Side-chain replacements in a minibinder directed at an HI0074 family protein

The starting design was an 84-residue minibinder that lay with its third and fourth helices against a largely helical face of its target, a bacterial nucleotidyltransferase substrate binding protein of the HI0074 family.

Target sequence: MLRPVSKFEPMMKIDTTYLERCIAALERAYSLLIKSEVDTIEYDMFRSASIKEFEIILEQAGKLLRKALKPYFHSPKEVDRMVFKNVFRNAVLRDLITDEQCERWLQYRDNRNNTAHDYGVNFANETLVFLPQFIKDSMDLSAVLKNQNDQ

Starting design: DEKVLELVRKKIKETSGNPPIEKFFKELEDAVKDVDSKFEIPKIIMKFVREFQKENPSNSKLVRKLAKQVAILVHDIQKEFENQ

Co-folded model of the target and the binder:
Amino acid sequence: MLRPVSKFEPMMKIDTTYLERCIAALERAYSLLIKSEVDTIEYDMFRSASIKEFEIILEQAGKLLRKALKPYFHSPKEVDRMVFKNVFRNAVLRDLITDEQCERWLQYRDNRNNTAHDYGVNFANETLVFLPQFIKDSMDLSAVLKNQNDQ
Amino acid sequence: DEKVLELVRKKIKETSGNPPIEKFFKELEDAVKDVDSKFEIPKIIMKFVREFQKENPSNSKLVRKLAKQVAILVHDIQKEFENQ
């Protein structure tokens, strides 16, 4: 069994401020979206805002999680070279997320990667369907990353 | 899960004025009837959404209406799981 032995360097400070702001914006956009009528300008605005925040949060999740993983590796560049899938699987090994959360994060990425077949419309519709769980998963990740600063 | 079935049945009733969407939720009800796993239900729902999109490739208004109703359903299901 290999785990991060001890941390090779002091933990880098992980600034979750921008991630937290994006999650709050997504929550607001989503709440307004579900109150809006389809075929209105308001619906289109809140839909676009929700999709924008989803994409930003997904990018931030990978970026910040890499920062959290670096102290456990002898060569931090190894973490920078990890594909998204391996970043999240290593997060499971360090007990930062659960197996179930990891599976969902990979599905969120796969949904985005399959957009070439839907011309953006199907991507947007599918994104709206999983937003409630995505918001919760993002809040959980933000809390875990924030907690790393106290160690 | 009986709470999930209640929510789907509520959607069937709410969407009776839109036959393609009502049919979607009726078929969804049958698909989740014997499924108890909270991790499988969202996967089944997404599968049904993707099939609906494939069946209606030139009716973006209908698909947007479905997606909104499904998003509300998923939100309500998640709230039920959090209360357990």
């Amino acid at each position: 069994m290999l785990r991060p032995v001890s941390k090779f360097e002091p933990m880098m400070k992980i600034d979750t401020t921008y991630l937290e702001r994006c999650i709050a914006a997504l929550e607001r956009a989503y709440s307004l979206l579900i109150k809006s009528e389809v075929d209105t300008i308001e619906y289109d605005m809140f839909r676009s805002a929700s999709i924008k925040e989803f994409e930003i949060i997904l990018e931030q999740a990978g970026k910040l999680l890499r920062k959290a993983l670096k102290p456990y590796f002898h060569s931090p560049k190894e973490v920078d070279r990890m594909v998204f899938k391996n970043v999240f699987r290593n997060a499971v090994l360090r007990d930062l997320i659960t197996d179930e959360q990891c599976e969902r994060w990979l599905q969120y990425r796969d949904n985005r990667n399959n957009t070439a077949h839907d011309y953006g419309v199907n991507f947007a519709n599918e994104t709206l369907v999983f937003l409630p769980q995505f918001i919760k998963d993002s809040m959980d990740l933000s809390a875990v990353l924030k907690n790393q600063n106290d160690q | 899960d009986e709470k999930v079935l209640e929510l789907v049945r509520k959607k069937i009733k709410e969407t009776s004025g839109n036959p393609p969407i009502e049919k979607f939720f009726k078929e969804l009800e049958d698909a989740v009837k014997d499924v108890d796993s909270k991790f499988e239900i969202p996967k089944i729902i997404m599968k049904f959404v993707r099939e609906f999109q494939k069946e209606n490739p030139s009716n973006s208004k209908l698909v947007r209406k479905l997606a909104k109703q499904v998003a509300i359903l998923v939100h309500d299901i998640q709230k039920e799981f959090e209360n357990q």

Binder helix 3 reached target Glu100 and Glu103 and covered Glu126, Val129 and Phe130. Helix 4 ran from the target loop bearing Val38 and Asp39, past Tyr30 and Ile34, to Pro132. All structures were predicted, and every judgement of binding was computed from them rather than measured. Each variant was made by replacing binder residues in the running best, initially the starting design.

(1) Lys61Tyr/His75Tyr replaced a lysine that formed a salt bridge with target Asp39 and a histidine resting on target Pro132. The pair appeared to have no effect on predicted binding and was not kept. Tyr61 lay against target Val38 and Asp39, and Tyr75 stayed on the proline, so added packing may have offset the lost salt bridge.

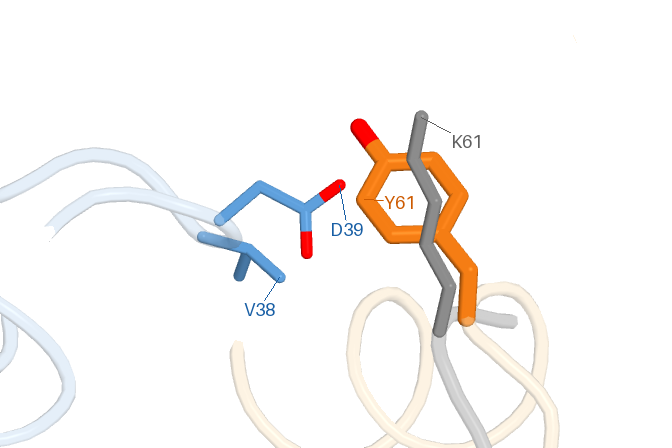
Lys61Tyr beside target Val38 and Asp39, with the old side chain in gray, the new one in orange and target residues in blue. Dashes in these pictures mark polar contacts in a single prediction; only those that persist from model to model count as bonds in the text.

(2) Gln78Phe exchanged a helix 4 glutamine that hydrogen-bonded to the target backbone at Pro132 and Gln133. Predicted affinity decreased, and glutamine stayed. The ring packed on the same residues, while binder His75 lost contact with Pro132. In this setting, packing probably did not repay the missing hydrogen bonds.

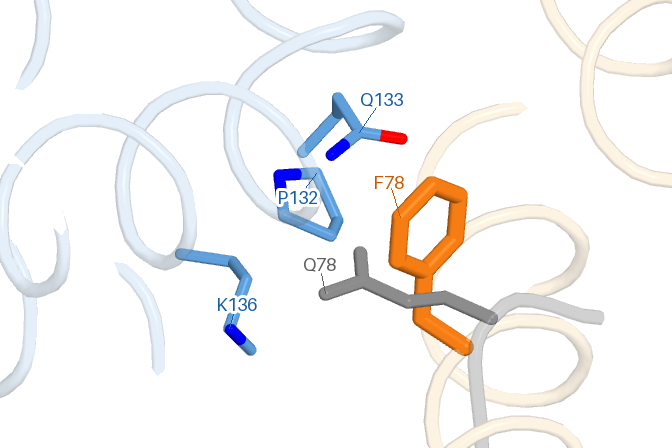
Gln78Phe with target Pro132, Gln133 and Lys136.

(3) Val74Ser put a small polar residue in helix 4 where valine had touched target Pro132. The variant was predicted to associate more readily and became the running best. Ser74 hydrogen-bonded to the backbone of target Val129, and binder Ala71 settled against target Tyr30. These gains apparently outweighed the loss of contacts from binder Val63 to target Asn125 and from binder Gln78 to the target backbone.

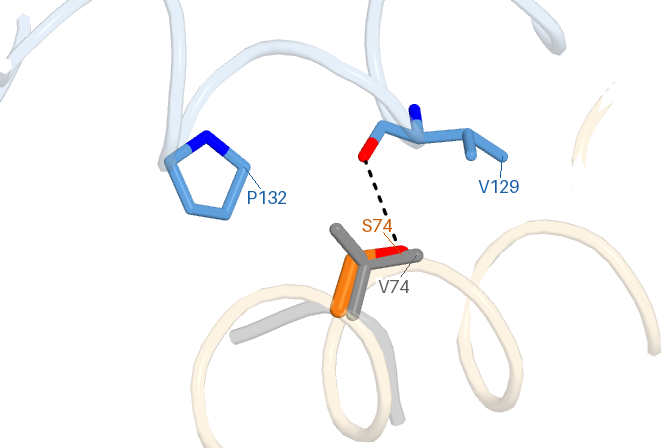
Val74Ser near target Val129 and Pro132.

(4) Ser74Phe substituted an aromatic ring for the serine bonded to target Val129. It appeared to impair modelled binding severely, and serine was retained. Phe74 packed against target Val129 and Gln133 without the hydrogen bond. Together with the valine result, this suggested a site suited to a small side chain able to bond to the backbone.

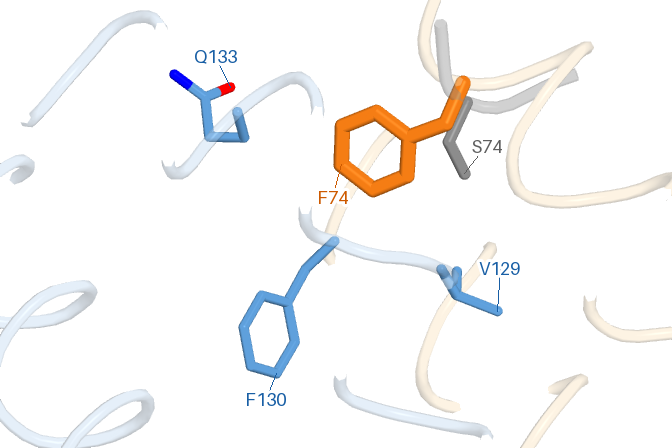
Ser74Phe alongside target Val129, Phe130 and Gln133.

(5) Arg64His/Gln78His altered an arginine, now paired with target Asp44 and close to Arg47, and a glutamine that only grazed target Pro132, Gln133 and Lys136. Computed affinity fell, and the variant was set aside. His78 packed against those neighbours, but His64 made only marginal contact. Loss of the salt bridge was a plausible cause, although the replacements were not separated.

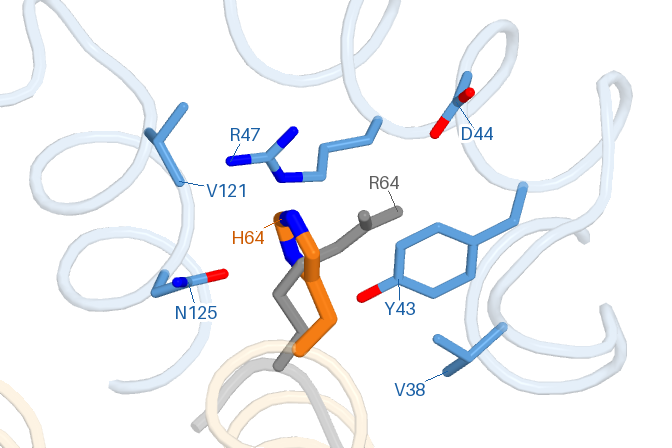
Arg64His among target Val38, Tyr43, Asp44, Arg47, Val121 and Asn125.

(6) Lys65Ile changed a helix 4 residue that leaned on Val38 in the target loop. The variant was expected to associate about as readily as the running best and was not adopted. Ile65 kept that contact, and binder Arg64 gained a salt bridge to target Asp39. Either side chain seemed to offer the valine enough hydrocarbon.

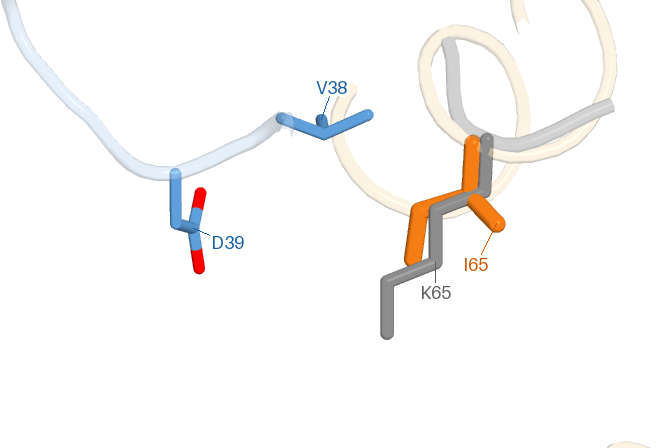
Lys65Ile next to target Val38 and Asp39.

(7) Ala71Gly/Glu82Trp replaced an alanine that packed on target Tyr30 and hydrogen-bonded to it through its own backbone, along with a glutamate at the fringe of target Lys136. Predicted binding was greatly impaired, and neither was kept. The binder could not be placed reliably, so new contacts were unknown. Glycine may have loosened helix 4, or tryptophan may have been too bulky.

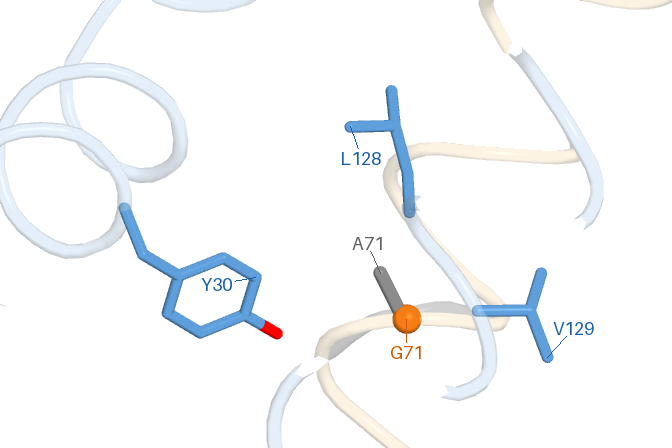
Ala71Gly, laid onto the earlier design's pose, with target Tyr30, Leu128 and Val129.

(8) Ala71Val enlarged the same alanine facing target Tyr30, this time alone. Predicted affinity dropped sharply, and alanine remained. Again no dependable arrangement of the complex emerged. A branched side chain probably did not fit where the helix approached the target so closely.

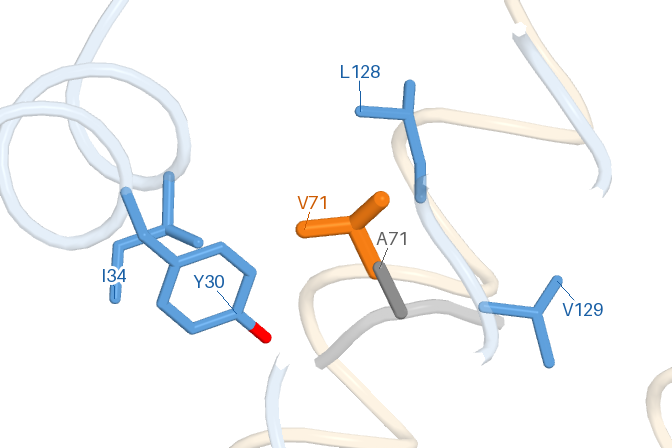
Ala71Val with target Tyr30, Ile34, Leu128 and Val129.

(9) Phe39Asn/Val70Ile changed a helix 3 phenylalanine lying on target Glu100 and a helix 4 valine lying on target Val129. The variant was predicted to associate more readily, and both replacements were carried forward. Asn39 hydrogen-bonded to target Glu103 and Arg104, and binder Ile45 joined Ile70 on Val129, although binder Lys61 lost its salt bridge. A polar residue on the charged patch, fuller hydrophobic packing, or both could have been responsible.

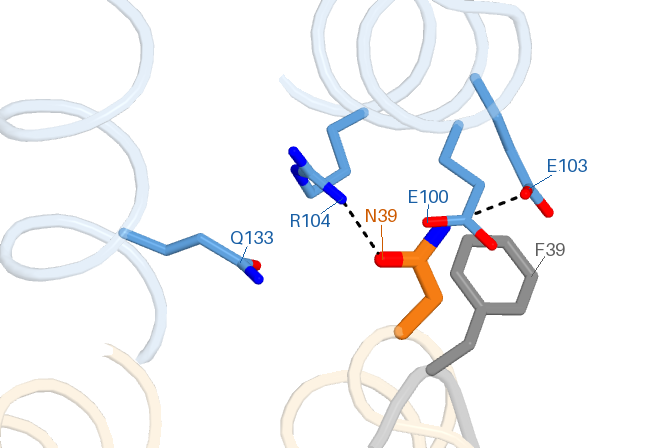
Phe39Asn near target Glu100, Glu103, Arg104 and Gln133.

(10) Pro42Arg replaced a helix 3 proline that scarcely reached target Val129 and Gln133. It appeared to improve modelled binding and entered the running best. Arg42 packed against target Phe130 and Gln133 and hydrogen-bonded to the latter. Its reach seemingly compensated for the nearby positive charge of target Arg104 and a lost bond between binder Asn39 and target Glu103.

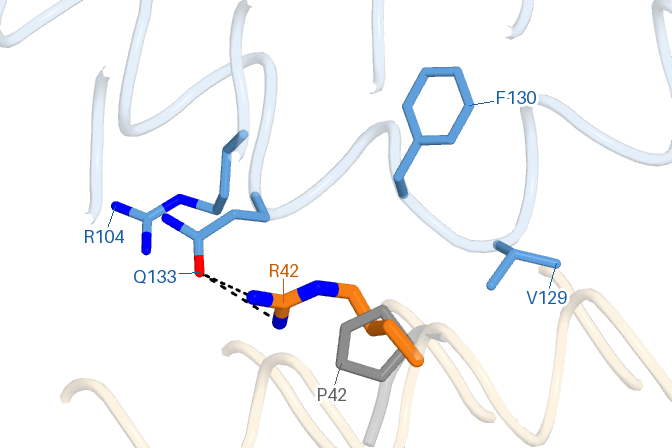
Pro42Arg beside target Arg104, Val129, Phe130 and Gln133.

(11) Arg64Val shortened a side chain that formed a salt bridge with target Asp44, hydrogen-bonded to the Val38 backbone and packed on Val38 and Tyr43. Computed affinity decreased, so arginine stayed. Val64 preserved only the packing. As with histidine, the result suggested that the arginine's polar contacts were worth more than any repulsion from target Arg47.

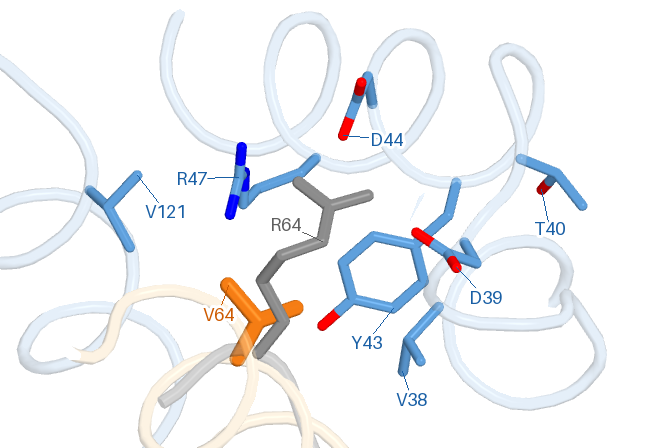
Arg64Val with target residues including Val38, Tyr43, Asp44 and Arg47.

(12) His75Phe exchanged a histidine that by now rested on target Ile34. The variant was predicted to associate about as readily as the running best, which was unchanged. Phe75 touched target Tyr30 as well as Ile34, and binder Val49 reached target Asn125. The contacts did not explain why this extra packing brought no benefit.

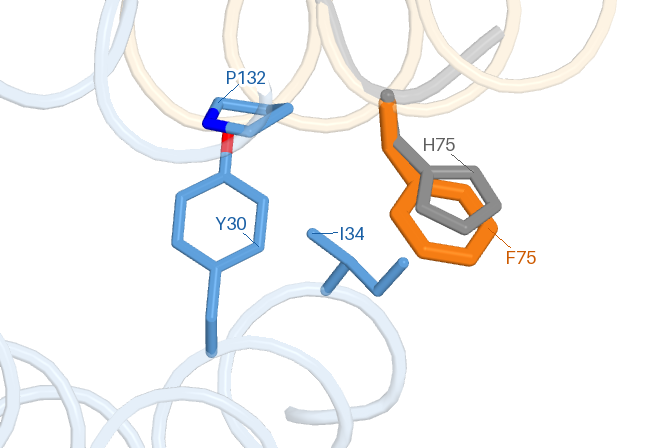
His75Phe alongside target Tyr30, Ile34 and Pro132.

(13) Val63Lys/Ala67Gly altered two helix 4 residues facing target Asn125, which the valine brushed and the alanine packed against. The pair appeared to improve predicted binding and was adopted. Lys63 lay on target Val121 and hydrogen-bonded to Asn122 and, through its backbone, to Asn125. Gly67 made little contact, while binder Lys68 gained a bond to the backbone of target Ile34. The lysine's bonds or a closer approach permitted by glycine may have helped, but neither was isolated.

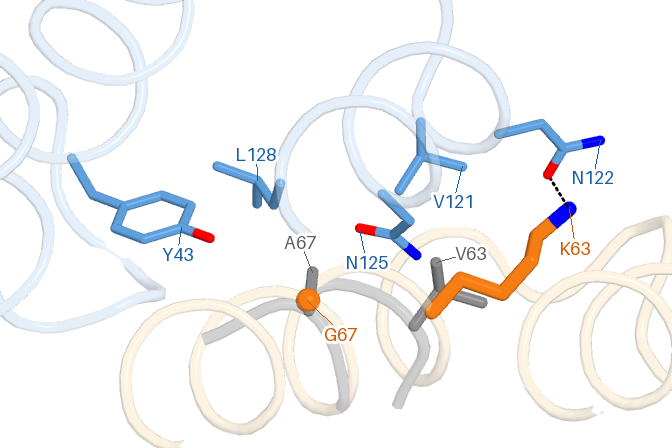
Val63Lys/Ala67Gly among target Tyr43, Val121, Asn122, Asn125 and Leu128.

(14) Gln78Met replaced a glutamine that now packed on target Pro132 and Gln133 without hydrogen bonds. Modelled affinity was maintained, and the replacement was not taken forward. Met78 kept that packing and extended to target Lys136, a contact that probably contributed little.

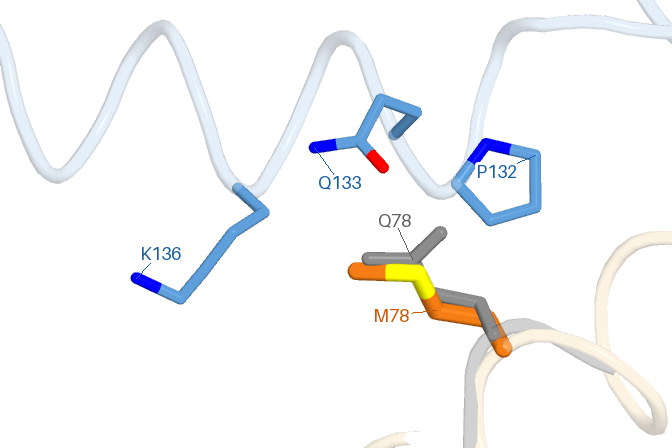
Gln78Met near target Pro132, Gln133 and Lys136.

(15) Gly67Leu added a sizeable side chain where glycine had only skirted target Tyr43, Asn125 and Leu128. The variant was expected to associate less readily, and glycine was retained. Leu67 packed on Asn125 and Leu128, but binder Val49, Gln53 and Lys63 lost contacts with target Asn125, Glu126 and Val121, respectively. The leucine may have propped the surfaces apart.

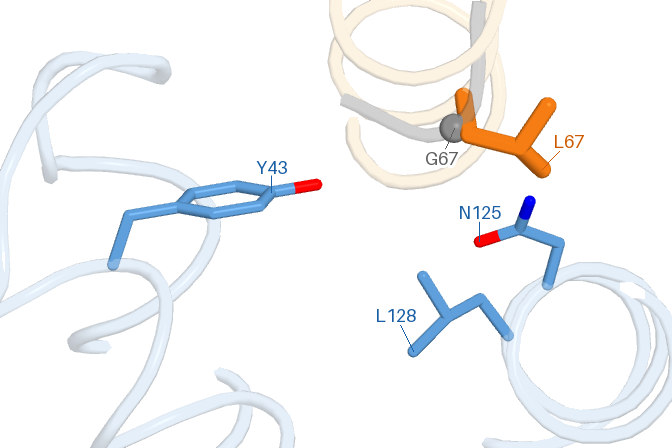
Gly67Leu with target Tyr43, Asn125 and Leu128.

(16) Gly67Tyr/Lys68Phe replaced that glycine and a lysine that hydrogen-bonded to the target backbone at Ile34 and Ser36 while packing on Ile34, Val38 and Tyr43. Predicted binding was severely impaired, and the variant was discarded. No trustworthy model of the complex resulted. Crowding by the rings and removal of the lysine's amino group were both possible causes.

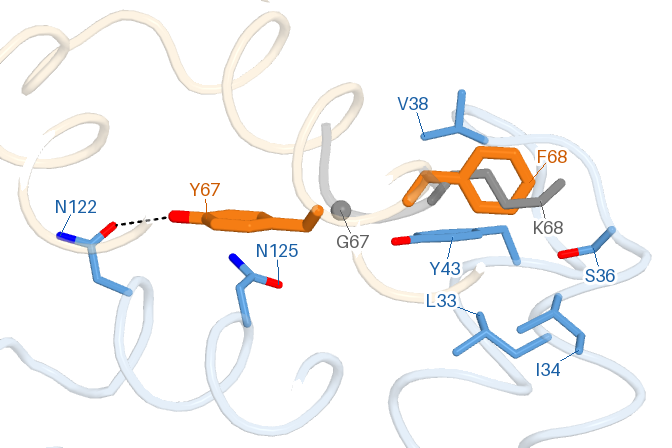
Gly67Tyr/Lys68Phe with target residues including Ile34, Ser36, Val38, Tyr43 and Asn125.

(17) Met46Leu changed a helix 3 methionine spanning target Glu126, Val129 and Phe130. Computed affinity held steady, and methionine stayed. Leu46 still packed on Glu126 and Phe130, though no longer on Val129, which suggested that the site tolerated another hydrophobic residue of similar size.

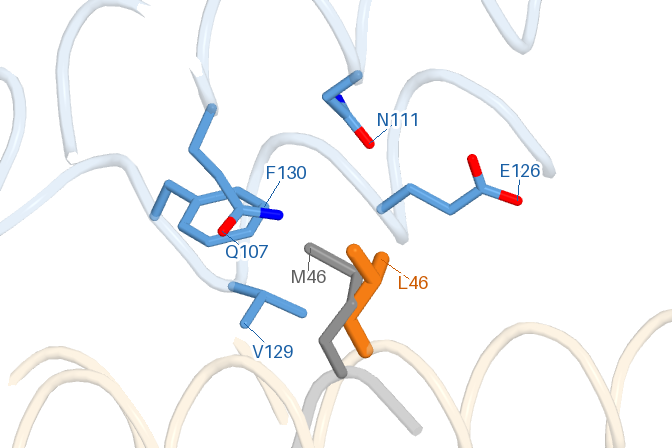
Met46Leu beside target Gln107, Asn111, Glu126, Val129 and Phe130.

(18) Ser58Asp/Gln78Phe altered a loop serine without lasting target contact and the glutamine lying on target Pro132 and Gln133. The variant was predicted to associate about as readily as the running best and was not kept. Asp58 likewise found no stable partner, and Phe78 added packing on target Lys136. Unlike in variant 2, Gln78 had no hydrogen bonds to lose, which may explain the milder outcome, although an effect of Asp58 was not excluded.

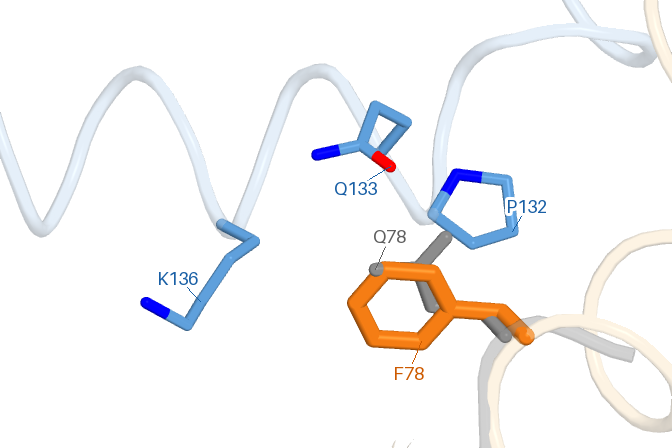
Gln78Phe alongside target Pro132, Gln133 and Lys136.

The best design overall was variant 13, which carried Phe39Asn/Pro42Arg/Val63Lys/Ala67Gly/Val70Ile/Val74Ser. Its interface was modelled with confidence, and it was predicted to bind far better than the starting design.

Final design: DEKVLELVRKKIKETSGNPPIEKFFKELEDAVKDVDSKNEIRKIIMKFVREFQKENPSNSKLKRKLGKQIAILSHDIQKEFENQ

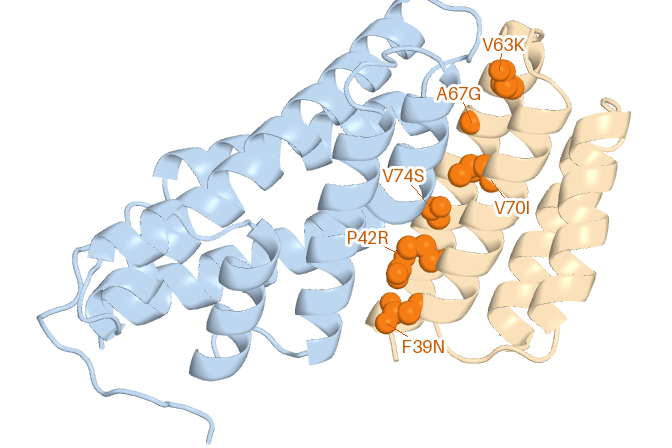
The final complex, with the target in pale blue, the binder in pale orange and side chains that differ from the start as orange spheres.

Taken together, the predictions favored a hydrophobic centre bordered by hydrogen bonds. Binder Ile45, Met46 and Ile70 covered the target patch of Leu128, Val129 and Phe130, with leucine acceptable at position 46. The best-supported polar choices were a small Ser74 bonding to the backbone of target Val129, a long Arg42 reaching target Phe130 and Gln133, and Arg64 pairing with target Asp44. Binder Asn39 near target Arg104, Lys63 at target Asn122 and Lys68 at the target backbone around Ser36 fitted the same pattern, although they, like Ile70, were examined only in paired replacements.

The predictions also favored small residues where helix 4 ran close to the target, namely glycine at position 67 and alanine at 71. They argued against bulk at binder positions 67, 71 and 74, and against trading established bonds to the target backbone for nonpolar packing. More hydrophobic side chains at binder positions 61, 65, 75 and 78 brought no predicted gain.